# Minibinder variants against an HPr domain-containing protein

Target, an HPr domain-containing protein: MIEKPVKINLSTGLEARPVAQLVQVASQYNSEIHVKVGEKKVNAKSIMGMMTLGLDAGEEVTLLVNGEDEEDAIHSIEKYLSNQ

Starting binder: SKRSERLIKEVLILTAELFEAVKKGKASKKDQAKAIEEIVKEAKKMKLKDVKKVLLFFGPNPEDYPDEAKEVVEVLKSKLIAQAKVLEEKGENQ

Computed backbone of the complex, before any changes:
Amino acid sequence: MIEKPVKINLSTGLEARPVAQLVQVASQYNSEIHVKVGEKKVNAKSIMGMMTLGLDAGEEVTLLVNGEDEEDAIHSIEKYLSNQ
Amino acid sequence: SKRSERLIKEVLILTAELFEAVKKGKASKKDQAKAIEEIVKEAKKMKLKDVKKVLLFFGPNPEDYPDEAKEVVEVLKSKLIAQAKVLEEKGENQ
Repeated sequence: MIEKPVKINLSTGLEARPVAQLVQVASQYNSEIHVKVGEKKVNAKSIMGMMTLGLDAGEEVTLLVNGEDEEDAIHSIEKYLSNQ
Repeated sequence: SKRSERLIKEVLILTAELFEAVKKGKASKKDQAKAIEEIVKEAKKMKLKDVKKVLLFFGPNPEDYPDEAKEVVEVLKSKLIAQAKVLEEKGENQ
């Protein structure tokens, strides 16, 4: 299990279009993937859940990744959020 | 396939935009109905396996849905489930 803080470096933050793309990326992996902000913990593979976060650029989230492909999963998610 | 990925992406974007507009109070009931129609229209271009993938993105837990969006999400899910059943009846599987 990996727990890692990541800063959102997307120019618009985590709006509808970036959220849809992130969900599609997360769904490529078998690992359980959650995004935590404060008390909220949301399944990164749920488009409805992810849309509840409403995160702005520069905000920090915590990635919680657990599974066989957790290293690949967290690398891809972090890369996307960091706009790389 | 590239076509499948494009269609799934488009449906997901349209869904996220509808959800965001509802959450922000910027979508009337008429706007919601029109957006759902457009999403279903795009879903009709999809193969059964792709519609099933889209349904998986709604997640298993209605608790994750904000209260203001629960109704529109359930209507959209219901229509996508209906589309999947139509595809099953036509023998359009993949």

All structures and effects on binding described here are computed predictions, and none has been measured.

## E37K

The first variant reverses the charge of binder E37, a helix 2 residue with no lasting contact with the target. The edit is predicted to be tolerated, and the starting design remains the parent sequence. K37 also stays clear of the target, which probably explains why its charge matters so little. Elsewhere, binder L12 gains contact with target Q24.

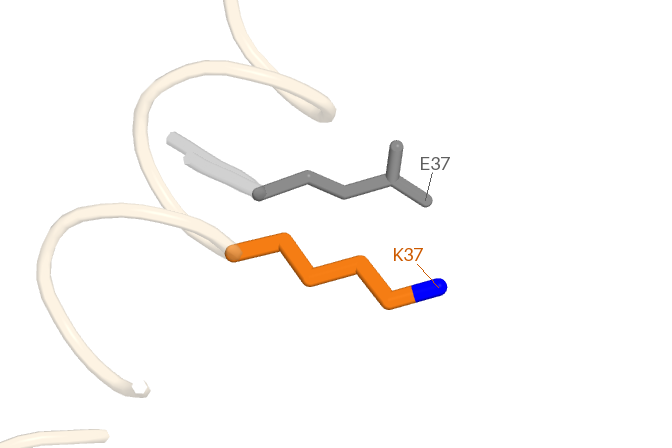
Close-up of E37K, with the old side chain gray and the new one orange; target residues, blue in other close-ups, are too distant to be drawn. Dashes in these pictures mark polar contacts in a single prediction; the text goes by what most predictions agree on, which may be fewer bonds.

## K9R

Binder K9, in helix 1, lies against target Q21 and here becomes arginine. Predicted affinity is essentially unchanged, so the parent sequence keeps lysine. R9 gives up the Q21 contact and only grazes target Q24. A different long, positive side chain seems to offer these glutamines nothing extra.

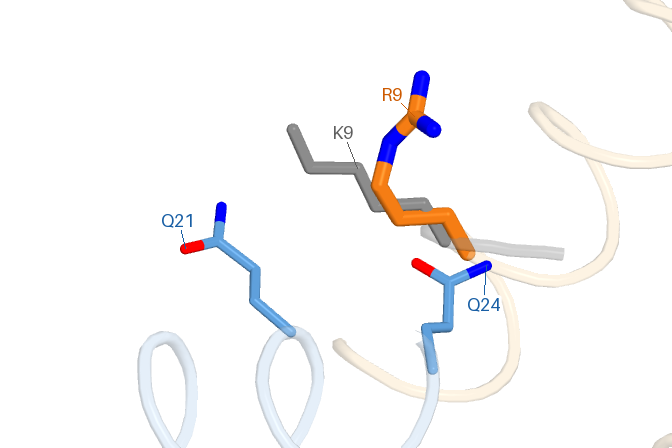
K9R, with target Q21 and Q24.

## L56Y

In binder helix 3, tyrosine replaces L56, which just brushes target K45. The variant performs about as well as the parent sequence in silico and is not carried forward. Y56 makes no persistent target contact, suggesting a peripheral position, while binder L12 again picks up target Q24.

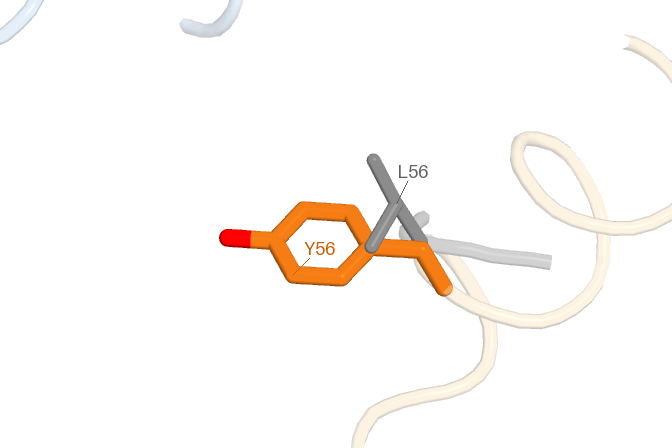
L56Y, with no target residue near enough to be drawn.

## I8Y and E17S

Two edits come together in binder helix 1, where I8 lightly touches target Q24 and E17 forms a salt bridge with target R17. The pair is predicted to be damaging and is set aside. No reliable bound structure emerges. The bulky tyrosine, the lost charge pair or serine's low helix propensity could each contribute.

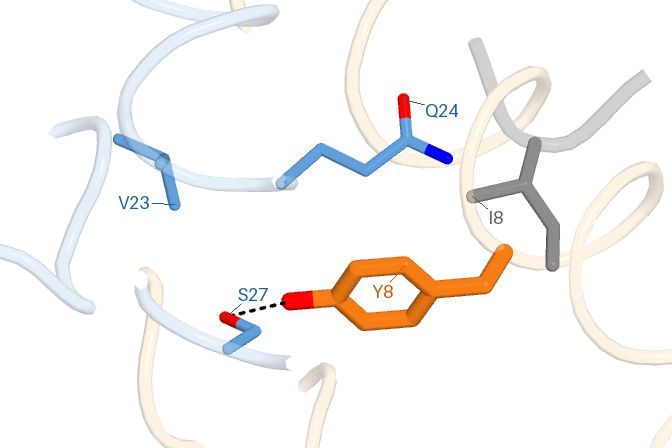
I8Y, with target V23, Q24 and S27.

## A16W and E17L

Binder A16, in helix 1, nestles against target A16, I47 and M51. It becomes tryptophan, while leucine replaces binder E17, the salt-bridge partner of target R17. This variant underperforms in silico, and neither edit is kept. Its placement on the target is uncertain. An indole ring may not fit where a methyl group sits, although the edit at 17 prevents a firm attribution.

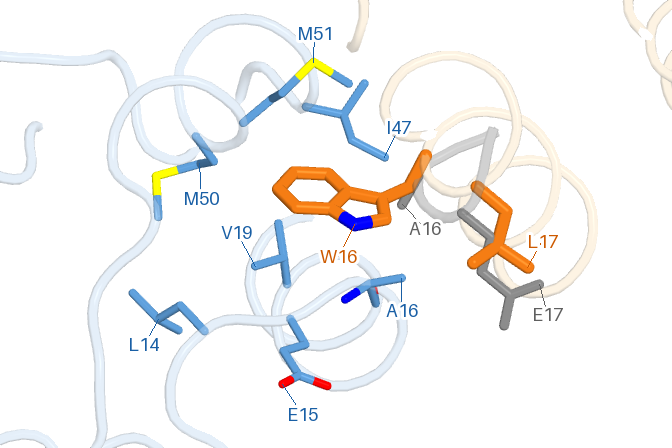
A16W and E17L, with target residues including A16, I47 and M51.

## K23I

Binder K23, in helix 1, hydrogen bonds to the backbone of target M51 and T52. Changing it to isoleucine leaves the modelled interaction about as strong, and the parent sequence stands. I23 rests against target M51. Target I47 gains contact with binder F19 and F57 but loses binder A16, and binder A69 reaches target M48. Nonpolar contact may make up for the lost hydrogen bonds.

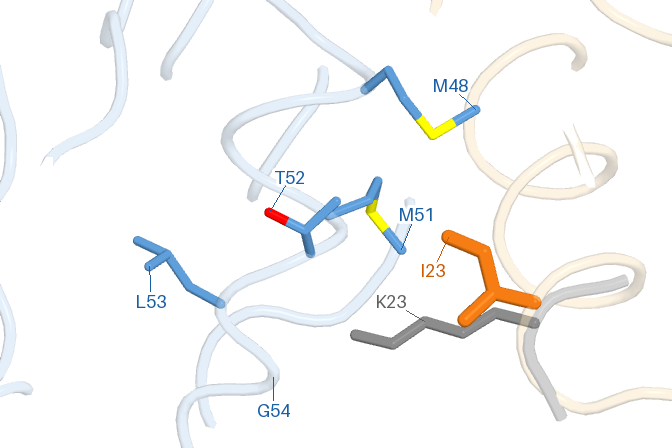
K23I, with target residues including M48, M51 and T52.

## F19I

Isoleucine replaces binder F19, a helix 1 residue lying against target M48 and M51. Predicted affinity rises, and this variant becomes the parent sequence. I19 touches the same methionines, while binder P66 gains target M48 and binder E20 loses target M51. These small shifts do not clearly explain the gain, though a compact, branched side chain may fit the flexible methionines better than a flat ring.

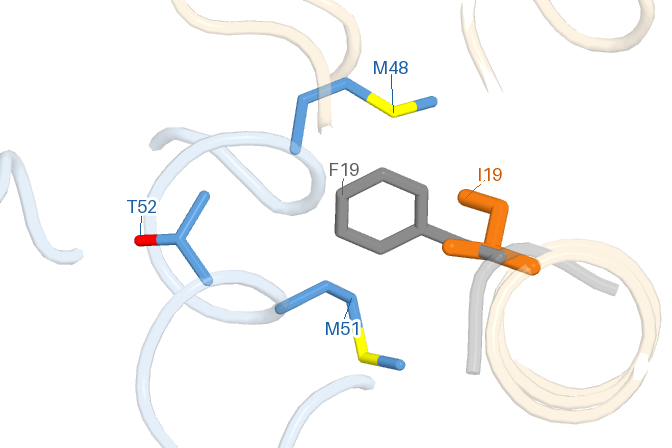
F19I, with target M48, M51 and T52.

## E5L and F58V

Binder E5, in helix 1, skims target Q24, and binder F58, in helix 3, leans on target M48. With leucine and valine in their respective places, the modelled interaction gets far weaker, and both edits are dropped. The complex is too uncertain for its contacts to be read. Shrinking F58 could uncover target M48, and valine suits helices poorly, but the variant does not isolate that edit.

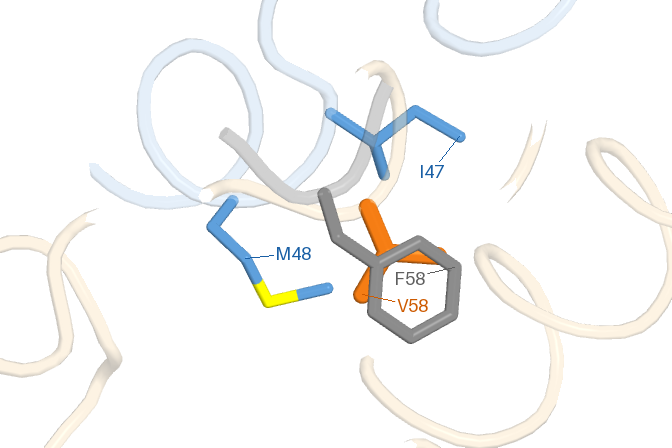
F58V, with target I47 and M48.

## E17Q

Binder E17 lies alongside target R17 and pairs with its charge; glutamine has a similar shape but is neutral. The edit is predicted to be tolerated, without displacing the parent sequence. Q17 makes only glancing contact with target A16 and R17, and binder E20 loses its hydrogen bond to the target A16 backbone. The salt bridge appears dispensable, so its loss alone is unlikely to explain the earlier paired edits involving position 17.

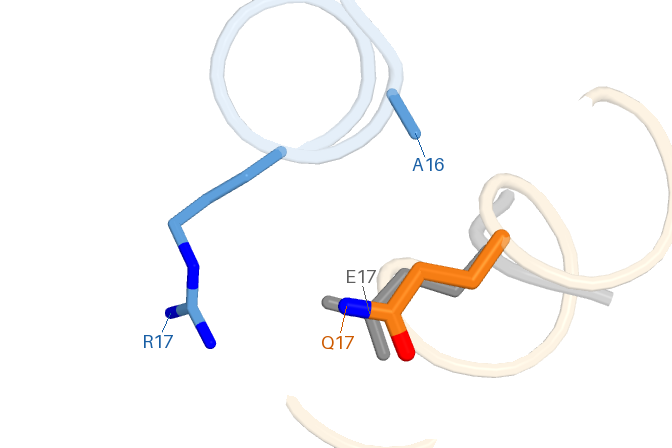
E17Q, with target A16 and R17.

## L12V

In helix 1, binder L12 reaches target Q24 and I47. Shortening it to valine gives a poorer predicted binder, so leucine stays. No dependable binding mode is found. Valine may fall short of the target surface, or its branching near the backbone may unsettle the helix.

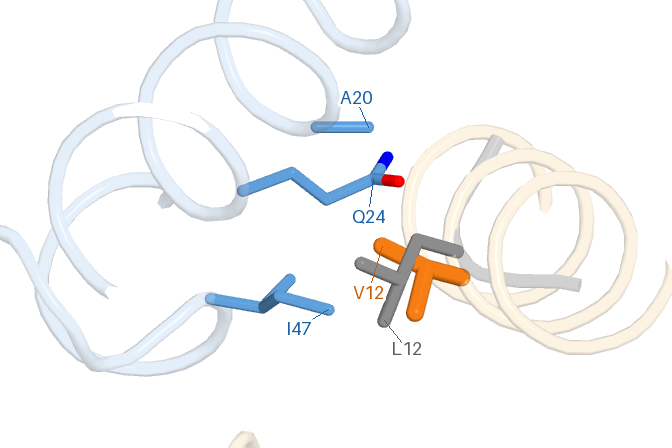
L12V, with target A20, Q24 and I47.

## K23A

Alanine replaces binder K23, which in the current parent sequence hydrogen bonds to the backbone of target M51. Predicted affinity falls, and the edit is discarded. The bound arrangement is unclear. Since isoleucine is tolerated in the starting design, this position may need enough side chain to reach M51, whether by a hydrogen bond or by nonpolar contact.

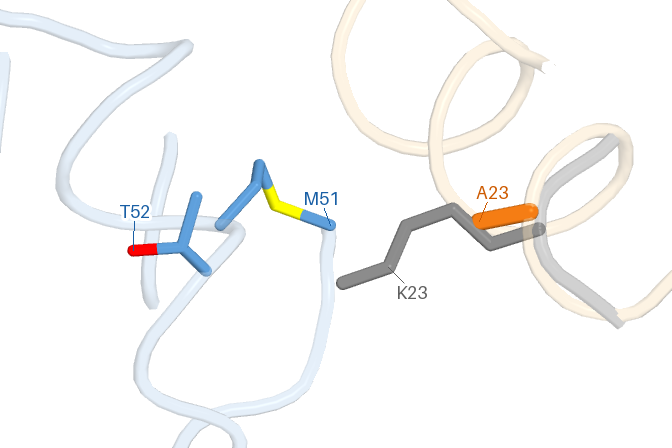
K23A, with target M51 and T52.

## I13L and E17K

Binder I13 and E17 both meet target R17 from helix 1, the latter through its salt bridge. Changing them to leucine and lysine, respectively, is predicted to be damaging, and the parent sequence is retained. There is no trustworthy complex to inspect. Lysine could repel R17 where neutral glutamine does not, but the altered shape at 13 may also matter.

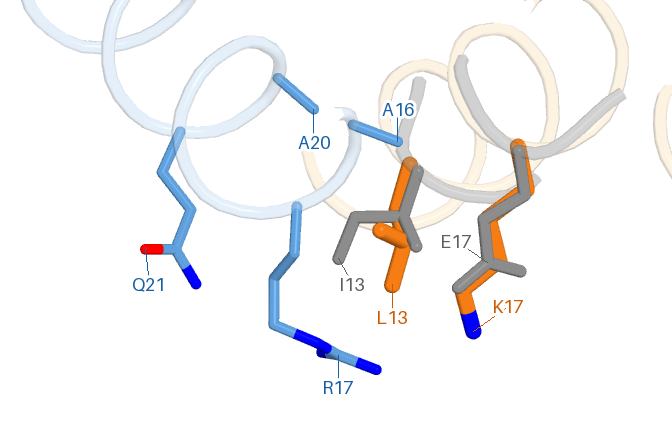
I13L and E17K, with target A16, R17, A20 and Q21.

## E5N

Binder E5, in marginal contact with target Q24, becomes asparagine. Predicted affinity holds steady, and the edit is not adopted. N5 hydrogen bonds to Q24 through its backbone, which needs no particular side chain. This tolerance hints that F58V is the costlier partner of E5L, although asparagine says little about leucine.

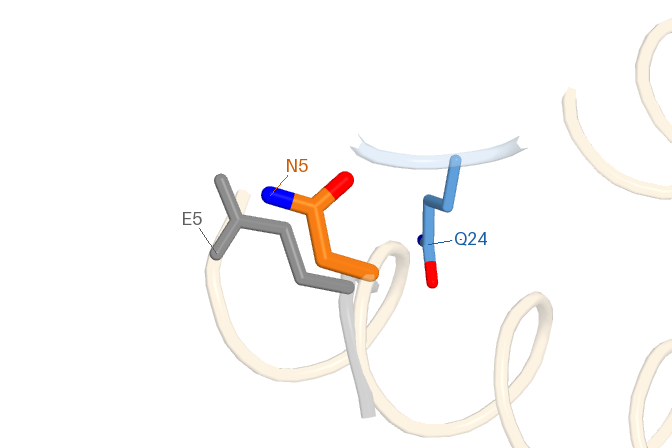
E5N, with target Q24.

## F57L

Binder F57, in helix 3, sits against target V23 and S27, and its backbone hydrogen bonds to that of target I47. With leucine here, the modelled interaction gets far stronger, and the edit joins F19I in the parent sequence. L57 preserves those contacts and adds target K45, while binder I13 now meets target A20. The smaller hydrophobic side chain plausibly lets helices 1 and 3 settle more snugly on the target.

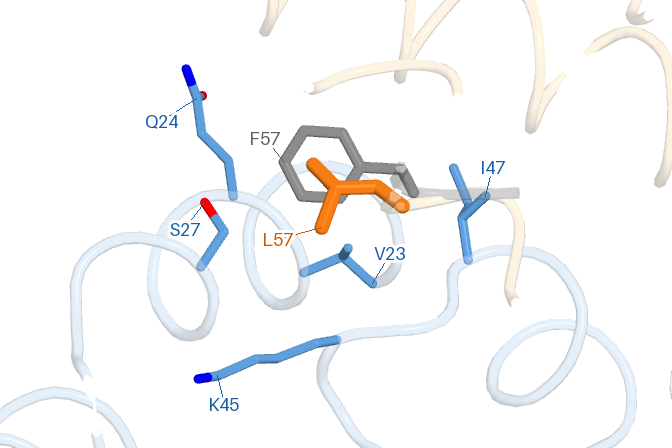
F57L, with target V23, Q24, S27, K45 and I47.

## K9L and Y65I

Leucine replaces binder K9, now touching target Q21 and Q24, and isoleucine replaces binder Y65, a loop residue on target M48. The combination is predicted to be advantageous, and both edits enter the parent sequence.

Each new residue keeps its predecessor's partners. Target I47 gains binder A16 and F58 but loses binder L12. Target M48 loses its packing with binder F58 and P66, but forms a backbone hydrogen bond with F58. The gain may reflect this resettling, and neither edit can be credited alone.

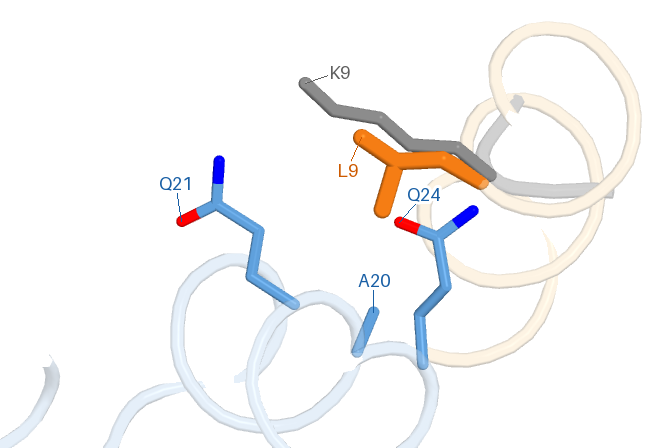
K9L, with target A20, Q21 and Q24.

## L9N

Binder L9, spanning target Q21 and Q24, becomes asparagine. The variant underperforms the parent sequence in silico, so leucine remains. N9 keeps Q24 but loses Q21, while binder L12 regains target I47. Leucine, like the hydrocarbon stem of lysine, probably covers the glutamines' nonpolar portions better than a short polar side chain can.

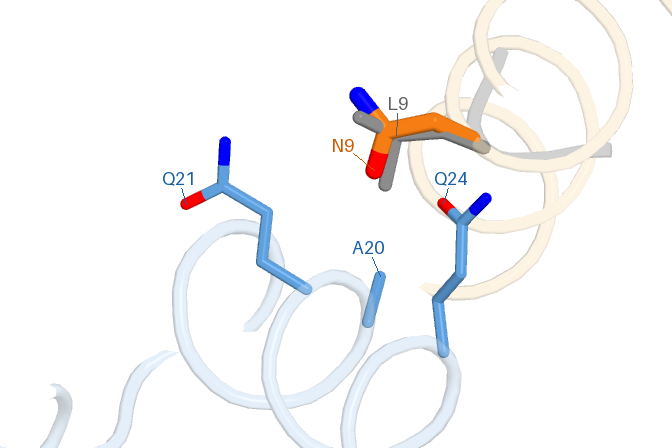
L9N, with target A20, Q21 and Q24.

## I13W

Tryptophan takes the place of binder I13, which contacts target R17 and A20. Predicted affinity falls sharply, and the edit is rejected. W13 touches the same residues, and binder L9 even gains target A20, so the contacts do not explain the loss. The large ring may disturb the fit between the binder and target helices.

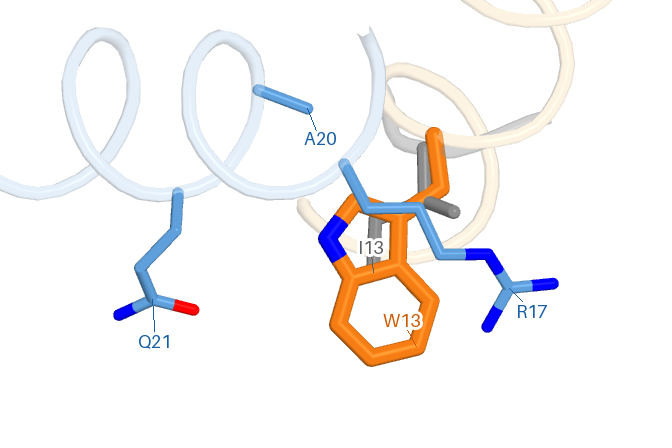
I13W, with target R17, A20 and Q21.

## L12V and I19A

This variant trims two side chains in binder helix 1: L12, against target Q24, and I19, against target M48 and M51. It is a far poorer predicted binder and is not kept. No credible bound structure results. L12V is already unfavorable alone in an earlier parent sequence, and alanine at 19 probably adds to the cost by leaving the methionines less covered.

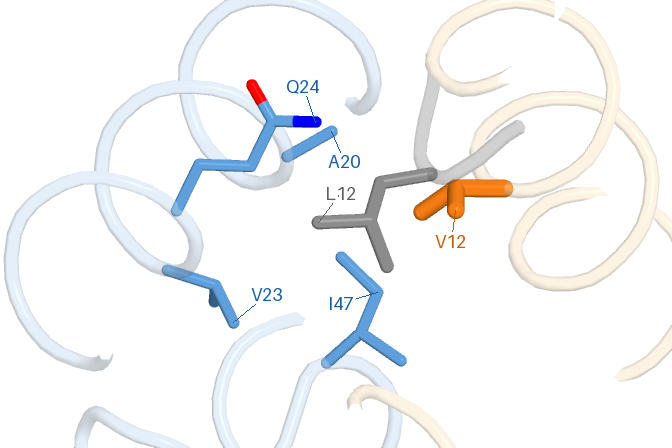
L12V, with target A20, V23, Q24 and I47.

## K53S

Binder K53, in helix 3, has only faint contact with target S27. Its replacement by serine is predicted to be severely damaging, and the parent sequence is unchanged.

S53 has no stable target contact. Binder F58 loses its backbone hydrogen bonds to target S46 and M48, and binder L12 leaves target Q24. New contacts form between binder A16 and target M51, binder E17 and target A16, and binder F58 and target M48. The effect therefore looks indirect, perhaps because serine destabilizes or shifts helix 3.

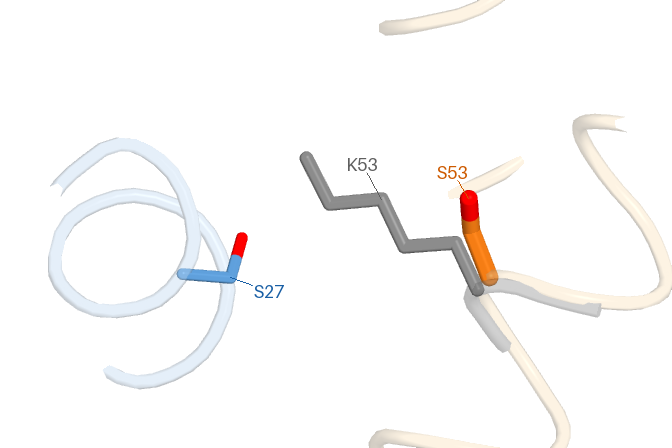
K53S, with target S27.

## F19I, F57L, K9L and Y65I together

The best design carries these four edits and far outperforms the starting binder in silico, with a confidently modelled interface.

Final binder: SKRSERLILEVLILTAELIEAVKKGKASKKDQAKAIEEIVKEAKKMKLKDVKKVLLLFGPNPEDIPDEAKEVVEVLKSKLIAQAKVLEEKGENQ

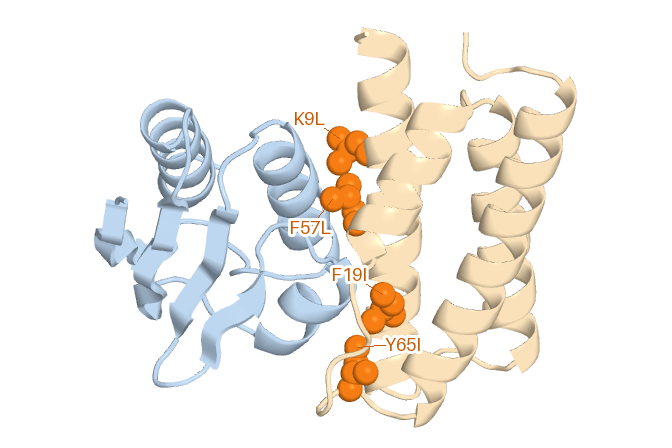
The whole final complex, with the target pale blue, the binder pale orange and side chains that differ from the start as orange spheres.

## What the predictions favor

The predictions favor medium-sized aliphatic side chains against two helical stretches of the target, A16 to S27 and I47 to T52. In binder helix 1, L9 and L12 cover the patch at target Q21 and Q24, I13 meets target R17 and A20, and I19 lies on target M48 and M51. Binder A16, against target A16 and I47, is probably best kept small. The clearest single gain comes from leucine at binder 57, beside target V23, S27 and K45. Binder P62, I65 and V73 add cover over target M48, though none is tested alone.

Hydrogen bonds to the target backbone accompany this packing: binder L57 and F58 bond to target I47 and M48, and binder E20 and K23 to target A16 and M51. Binder position 23 accepts lysine or isoleucine, and position 17 glutamate or glutamine. Binder K53 is worth retaining despite its slight contact, as is F58 on less direct evidence.

On the binder, the predictions disfavor phenylalanine at 19 or 57, tryptophan at 13, asparagine at 9, valine at 12, alanine at 23 and serine at 53. Bulky rings at 8 or 16, positive charge at 17 and alanine at 19 are also suspect, but appear only in paired edits. Overall, predicted binding gains more from a well-sized hydrophobic side chain than from added bulk or altered charge.